The target was a plasmid stabilization system protein from Methanosarcinaceae: MNYEGLFTNAFKKDLKAIKKKHPDNLNKIVDSIENKILNTPFSEDVKQLTCFNYYRFRVGKYRIIFDFEDDNKLLFLAVDIRSSIYEKLRERFNKC

The starting binder was an antibody Fv: VH: QVELVQSGAEVKKPGESLKISCKGSGYNFALRRIGWVRQAPGKGLEWMGIIKPLNSNIRYSPSFQGQVTISADKSISTAYLQWSSLKASDTAMYYCATLTRLLAKRQYWGQGTLVTVSS VL: DIALTQPASVSGSPGQSITISCTGTSSDGGLSDLVSWYQQHPGKAPKLMIYDVSKRPSGVSNRFSGSKSGNTASLTISGLQAEDEADYYCSSGNEYSPDVVFGGGTKLTVL

In silico complex, binder last:
């Protein structure tokens, strides 16, 4: 089953920051989106986050945050290293 | 072709429980969010909350958090709105709708369920 | 928590154009481009007239148009007709959540 990806401006800014500091990690993140998450968002690397109700996908030290949108679309909301991602979510979405 | 059909009108007393339904057809029910909207007599529309049936991901408006329960059973293409203890202030028309943040082009609304709560 | 402000009522005569405004408060990040407009006749479910600020669903008359400038969206009805008499609601979403907020509604009277 194939999904279409929708990307927030905040997610695009997160990718730009990763590209600037760690361009090899950007390639791994993009590959995971295109070839894993968008193919099926139900793998064991996907976990639902309790307070936010978003989903995270693991790519090495990174966490890709997405939500289900209507009609087989996924909305990509944030990406950062695991030690920083939850603070980023709290700041960006003003809860939890 | 797409249709949301809600359960019939209800007349209840304060303190009683109630569960109203919204059955979707003509589309993939699991893949579209269903929202609930309240309209008190002579008043405006109030968003209550929304559910994605595929994964039962629910969001409530702060005004309705803890006041109602939203659920869905995708095996029978039905969403629910439920009260454990009705109040007179719950008297309203309740609509279900396929609401969305990004793909609003095709929205479908149920016919409404009138809930009357009086002693 | 975004709030949307609409005038309580507007009126116009048949054949005229009228505009209904919808203003978002600054306390909640303002009004996004995910603005919709709904028409509601008495006893009926709301009907989507405009989405994404200015787009019309199939089957909606081109007499209905939408626009946005800054924190205010506008619904314009040209060539006003008796059947346009109804309540009109704006709504706002955002790209980060499925949450929706409705304006308080505007009663349109056709004189």
């Amino acid at each position: 089953m194939n999904y279409e990806g929708l990307f927030t401006n905040a997610f695009k800014k997160d990718l730009k920051a990763i590209k600037k500091k760690h361009p090899d990690n950007l390639n791994k993140i993009v590959d995971s989106i295109e070839n894993k998450i968008l193919n099926t968002p139900f793998s064991e690397d996907v976990k639902q986050l309790t307070c936010f109700n978003y989903y995270r996908f693991r790519v090495g030290k990174y966490r890709i945050i997405f939500d289900f949108e209507d009609d087989n679309k996924l909305l990509f909301l944030a990406v950062d290293i695991r030690s920083s991602i939850y603070e980023k979510l709290r700041e960006r979405f003003n809860k939890c | 072709q797409v249709e949301l059909v809600q359960s019939g009108a209800e007349v209840k007393k304060p303190g009683e429980s109630l569960k109203i339904s919204c059955k979707g057809s003509g589309y993939n029910f699991a893949l579209r969010r269903i929202g609930w909207v309240r309209q008190a007599p002579g008043k405006g529309l109030e968003w209550m909350g929304i559910i994605k049936p595929l994964n039962s991901n629910i969001r409530y408006s702060p005004s309705f958090q803890g006041q109602v329960t939203i659920s869905a059973d995708k095996s029978i293409s039905t969403a629910y709105l439920q009260w454990s203890s009705l109040k007179a202030s719950d008297t309203a028309m309740y609509y279900c709708a396929t609401l969305t943040r990004l793909l609003a082009k095709r929205q479908y609304w149920g016919q409404g369920t009138l809930v009357t709560v009086s002693s | 928590d975004i709030a949307l402000t609409q005038p309580a009522s507007v009126s116009g005569s048949p054949g005229q154009s009228i505009t209904i405004s919808c203003t978002g408060t600054s306390s909640d990040g303002g009004l996004s481009d995910l603005v919709s407009w709904y028409q509601q006749h008495p006893g009926k479910a709301p009907k989507l007239m405009i989405y994404d600020v200015s787009k019309r669903p199939s089957g909606v008359s081109n007499r209905f148009s939408g626009s946005k400038s800054g924190n205010t969206a506008s619904l314009t009805i040209s060539g006003l007709q008796a059947e346009d008499e109804a309540d009109y609601y704006c709504s706002s979403g955002n790209e980060y959540s499925p949450d929706v907020v409705f304006g308080g509604g505007t009663k349109l009277t056709v004189l």

The site lay mainly on the target's strands. The heavy chain faced an acidic stretch, D67, E69, D70 and D71, together with F68 and the polar N53 and Y55. The light chain met a more hydrophobic patch around T8, L77 and F93.

Antibody residues are labelled heavy or light and numbered sequentially along each chain; unlabelled residues belong to the target. All structures and outcomes here were computed rather than measured, and real binding may differ.

## Mutant 1

Heavy N55→D/N57→F, in CDR-H2, was predicted to bind better than the starting design and became the parent. The aspartate kept the asparagine's hydrogen bond to Y55 and added others to Q48 and N53. The phenylalanine packed against N53 in place of a hydrogen bond to its backbone. A carboxylate is a good acceptor for these amide and hydroxyl donors, although either mutation could have supplied the gain.

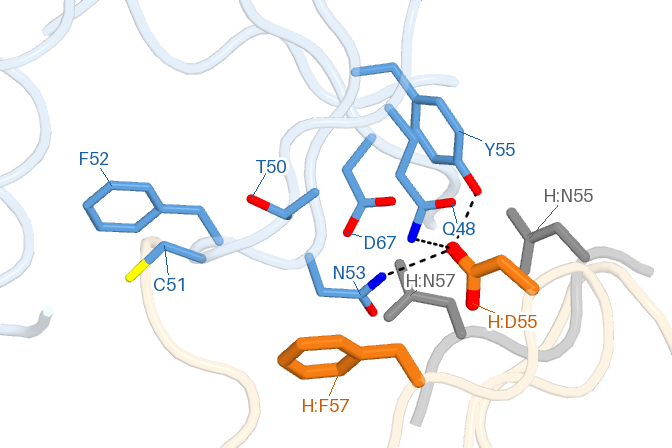
Heavy N55→D/N57→F, with old side chains in gray, new ones in orange, and target residues including Q48, N53 and Y55 in blue. Here and below, any dashes link polar atoms that lie close in one sampled model; the discussion ignores those that don't recur across predictions.

## Mutant 2

Heavy L102→V, in CDR-H3, ranked better and was kept. Like leucine, valine touched L75 and hydrogen-bonded to E69 through its backbone, but it also packed against E69. Neighbouring heavy L103 gained a backbone hydrogen bond to E69, suggesting that the shorter side chain let the loop sit more snugly.

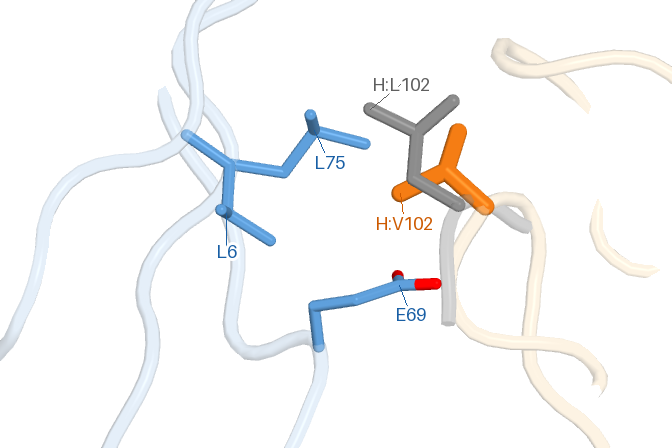
Heavy L102→V beside target L6, E69 and L75.

## Mutant 3

Heavy R106→Y/light E95→D was predicted to bind far worse, so the parent stayed. The arginine, in CDR-H3, had formed a salt bridge with D70, and the glutamate, in CDR-L3, had rested against T8. The mutant could not be placed reliably on the target. Losing a positive charge beside the acidic stretch was a plausible cause, but the aspartate's shorter reach may also have mattered.

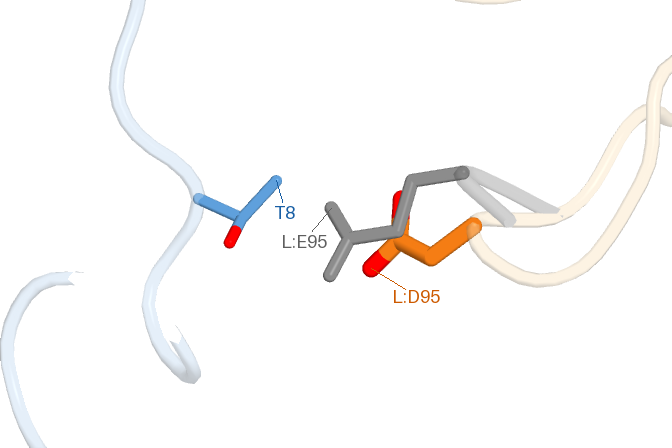
Light E95→D beside target T8.

## Mutant 4

Heavy R32→K/heavy R101→I/light E95→L ranked far worse and was dropped. In the parent, heavy R32 paired with D70, heavy R101 paired with D67 and E69, and light E95 touched T8. No dependable binding geometry emerged for the mutant. Lysine preserves a positive charge whereas isoleucine cannot form salt bridges, making heavy R101→I a likely, though unproven, cause.

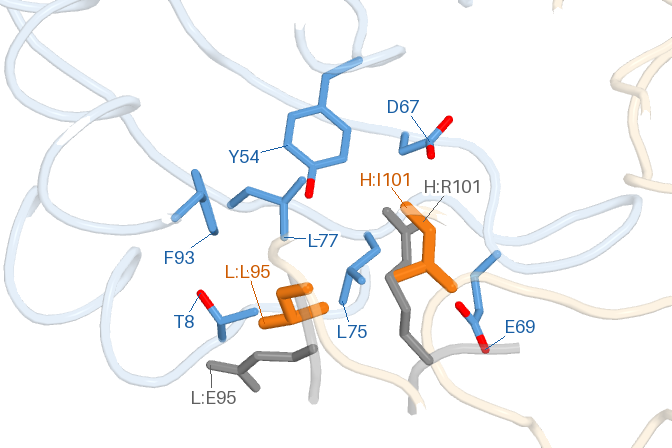
Heavy R101→I/light E95→L with target residues including T8, D67, E69 and L75.

## Mutant 5

Light E95→F/D99→G, in CDR-L3, was predicted to weaken binding greatly and was not kept. It put a bulky ring where glutamate had met T8 and removed the aspartate that paired with K95. The resulting complex was too uncertain to interpret. Crowding, the missing salt bridge or a loop loosened by glycine could each have contributed.

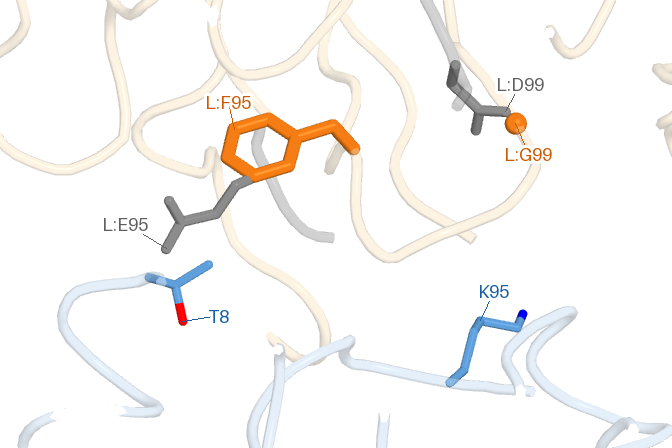
Light E95→F/D99→G with target T8 and K95.

## Mutant 6

Heavy T100→A/heavy L103→A/light Y96→F ranked better and became the parent. Heavy A100 only grazed E69, where threonine had packed. Heavy A103 kept the backbone hydrogen bond to E69 but gave up leucine's contacts with L6 and K73. Light F96 still lay against L77 and R92, while losing contact with F93 and hydrogen bonds to T8 and the L77 backbone. These changes, mostly losses, did not explain the improvement.

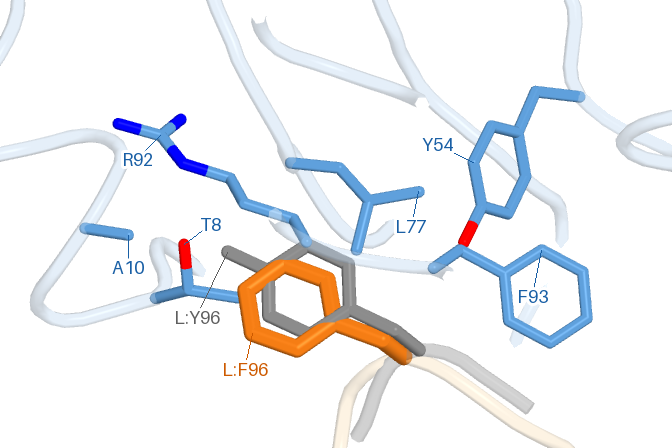
Light Y96→F among target residues including T8, L77, R92 and F93.

## Mutant 7

With heavy Y27→R, in CDR-H1, the antibody was predicted to bind far worse, and the parent was retained. Both side chains made only marginal contact with D71. Elsewhere, new bonds formed to D71, but heavy R33 lost its hydrogen bond to N53, as did heavy R101 to the F68 backbone. The tyrosine may have supported the loop's shape, so that replacing it disturbed the interface indirectly.

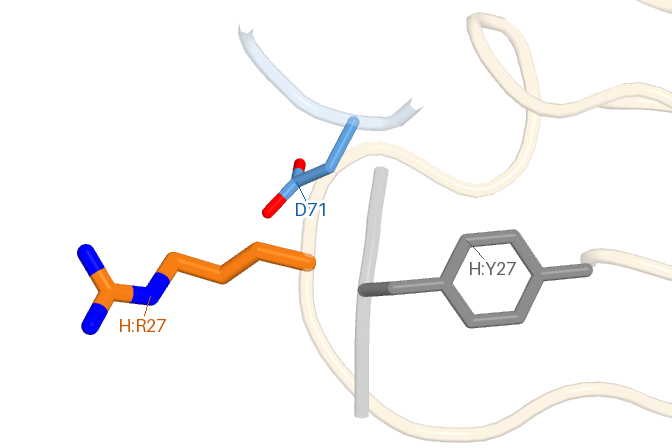
Heavy Y27→R beside target D71.

## Mutant 8

Heavy A100→T/A103→L ranked about the same as the parent, which kept its alanines. Threonine hardly reached E69, while leucine regained L6 and K73 without evident benefit. Because this reversed the heavy mutations of mutant 6 at little cost, it pointed to light Y96→F as the likelier source of that earlier gain.

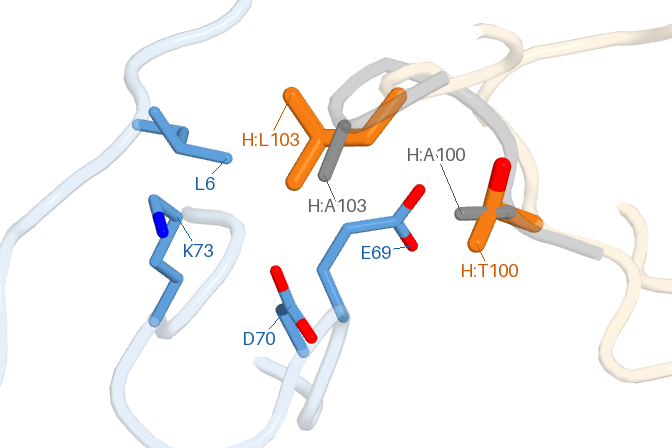
Heavy A100→T/A103→L with target L6, E69, D70 and K73.

## Mutant 9

Light F96→Y/V100→P was predicted to strengthen binding, and both mutations were carried forward. The restored tyrosine hydrogen-bonded to T8 and the L77 backbone while keeping the packing against L77 and R92. Neither valine nor proline at light 100 touched the target consistently, but proline may have steadied CDR-L3. Since phenylalanine had fared well earlier, the gain could not simply be assigned to the hydroxyl.

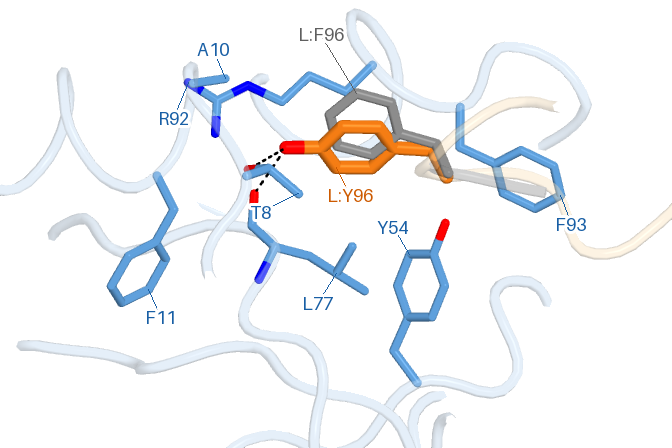
Light F96→Y among target residues including T8, Y54, L77 and R92.

## Mutant 10

Heavy A103→H/light E95→T ranked worse and was set aside. Histidine touched L6 but lost alanine's packing and backbone hydrogen bond with E69. Threonine kept the glutamate's contact with T8 and added L75, while heavy R101 stopped packing against D67 and L75. CDR-H3 may have been unseated, though by which mutation was unclear.

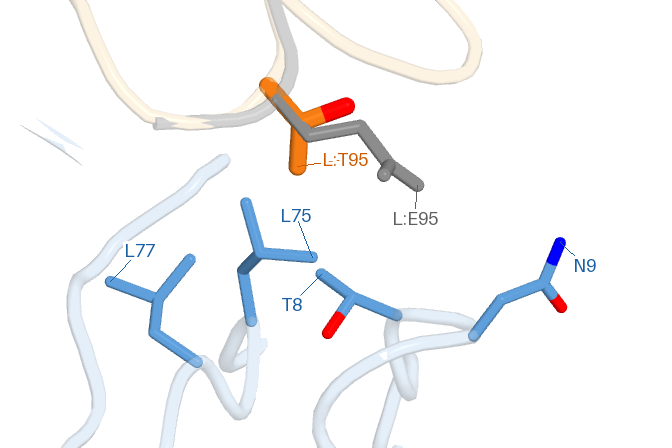
Light E95→T with target T8, N9, L75 and L77.

## Mutant 11

The single mutation light Y96→L was predicted to bind far worse and was discarded. Tyrosine had packed against T8, L77 and R92, with hydrogen bonds to T8, the L77 backbone and, through its own backbone, Y54. Leucine lost all of these and touched only F93. Hydrophobicity alone seemed insufficient at a site that had accepted the flat rings of both tyrosine and phenylalanine.

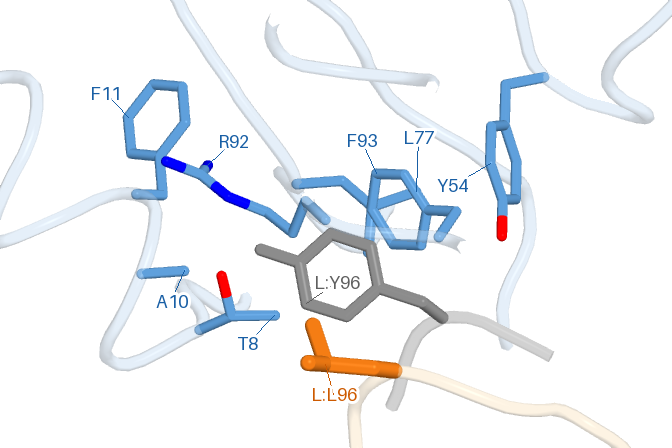
Light Y96→L among target residues including T8, L77, R92 and F93.

## Mutant 12

Heavy K52→M/light S97→F was predicted to weaken binding, leaving the parent in place. The lysine, in CDR-H2, had formed a salt bridge with D67 and hydrogen bonds to Y55 and the N53 backbone. Methionine, similar in length but uncharged, merely lay against F68. Phenylalanine kept serine's contact with F93 and added K95, but adjacent light Y96 lost its hold on T8. The added packing apparently did not repay the lost polar bonds.

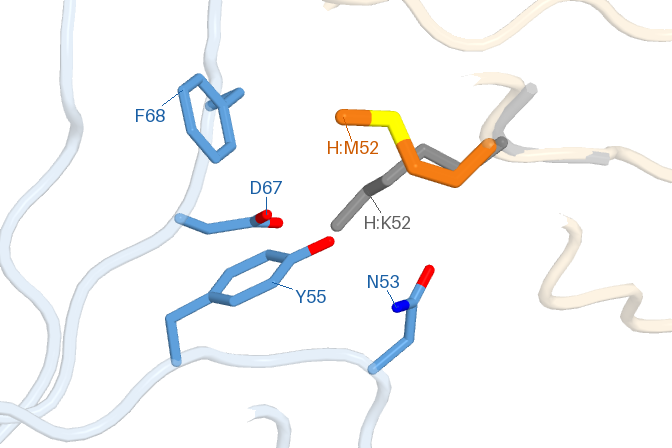
Heavy K52→M with target N53, Y55, D67 and F68.

## Mutant 13

Heavy A103→Y left predicted binding essentially unchanged and was not adopted. Tyrosine preserved the backbone hydrogen bond to E69 and extended the packing to D70 and K73. Alanine, leucine and tyrosine all kept that bond in designs that ranked similarly to their parents, whereas histidine lost it. The backbone probably mattered more here than side-chain size.

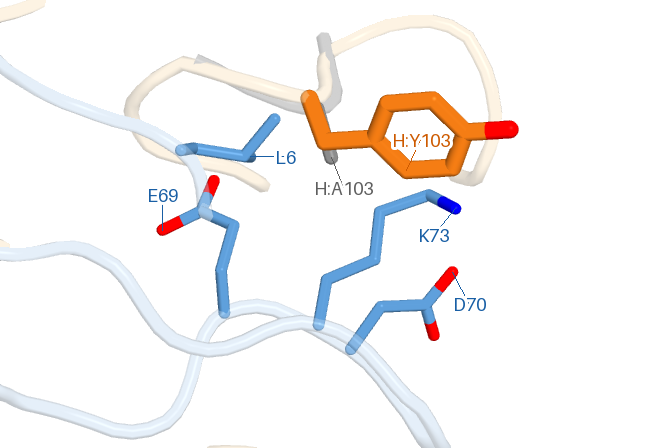
Heavy A103→Y with target L6, E69, D70 and K73.

## Mutant 14

Heavy R106→T/light S97→R ranked far worse and was dropped. In the parent, heavy R106 formed salt bridges with D70 and D71, and light S97 touched F93. The mutant had no trustworthy placement from which to read new contacts. As in mutant 3, removing heavy R106 accompanied a steep decline, although the new arginine near K95 might also have been repelled.

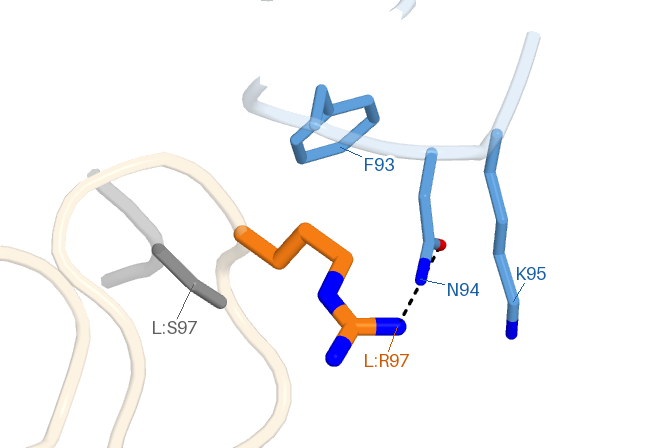
Light S97→R with target F93, N94 and K95.

## Mutant 15

Heavy L31→Y/light Y96→R was predicted to weaken binding sharply, and the parent stood. In CDR-H1, the new tyrosine kept leucine's contact with F68 but exchanged D71 for F42. Light R96 retained the backbone hydrogen bond to Y54, yet left T8, L77 and R92 for F93. The resemblance to mutant 11 suggested that losing the light-chain ring was again costly, although heavy L31→Y was never tested alone.

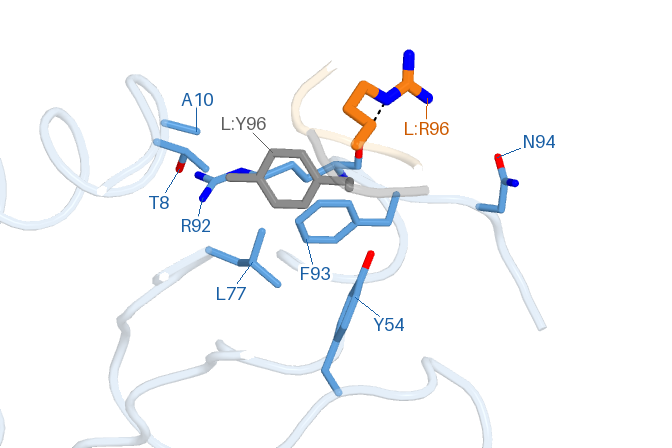
Light Y96→R among target residues including Y54, L77, R92 and F93.

## The final design

Mutant 9 was the best overall and ranked far better than the start, with a confidently predicted interface. It carried heavy N55→D/N57→F/T100→A/L102→V/L103→A and light V100→P.

Its sequence was: VH: QVELVQSGAEVKKPGESLKISCKGSGYNFALRRIGWVRQAPGKGLEWMGIIKPLDSFIRYSPSFQGQVTISADKSISTAYLQWSSLKASDTAMYYCATLARVAAKRQYWGQGTLVTVSS VL: DIALTQPASVSGSPGQSITISCTGTSSDGGLSDLVSWYQQHPGKAPKLMIYDVSKRPSGVSNRFSGSKSGNTASLTISGLQAEDEADYYCSSGNEYSPDPVFGGGTKLTVL

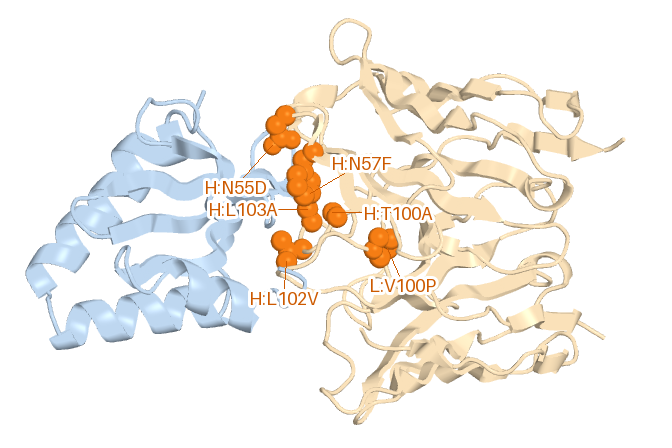
The final complex, with the target in pale blue, the binder in pale orange, and side chains that differ from the start as orange spheres.

The predictions favored well-placed positive charges against the acidic stretch: heavy R33 and heavy K52 at D67, heavy R101 at D67 and E69, and heavy R32 and heavy R106 around D70. They also favored a compact valine at heavy 102, with the CDR-H3 backbone bonded to E69, and the pairing of aspartate at heavy 55 with phenylalanine at heavy 57 beside N53. Heavy 103 tolerated small or large side chains provided its backbone bond survived.

On the light chain, the clearest preference was for an aromatic ring at light 96 against L77 and R92, with tyrosine there and proline at light 100 in the best design. The changes to avoid were leucine at light 96 and arginine at heavy 27, each highly unfavorable alone. Less certainly, because the mutations came in combinations, the predictions favored keeping light E95, light S97 and light D99, and never removing the charge from heavy K52, heavy R101 or heavy R106.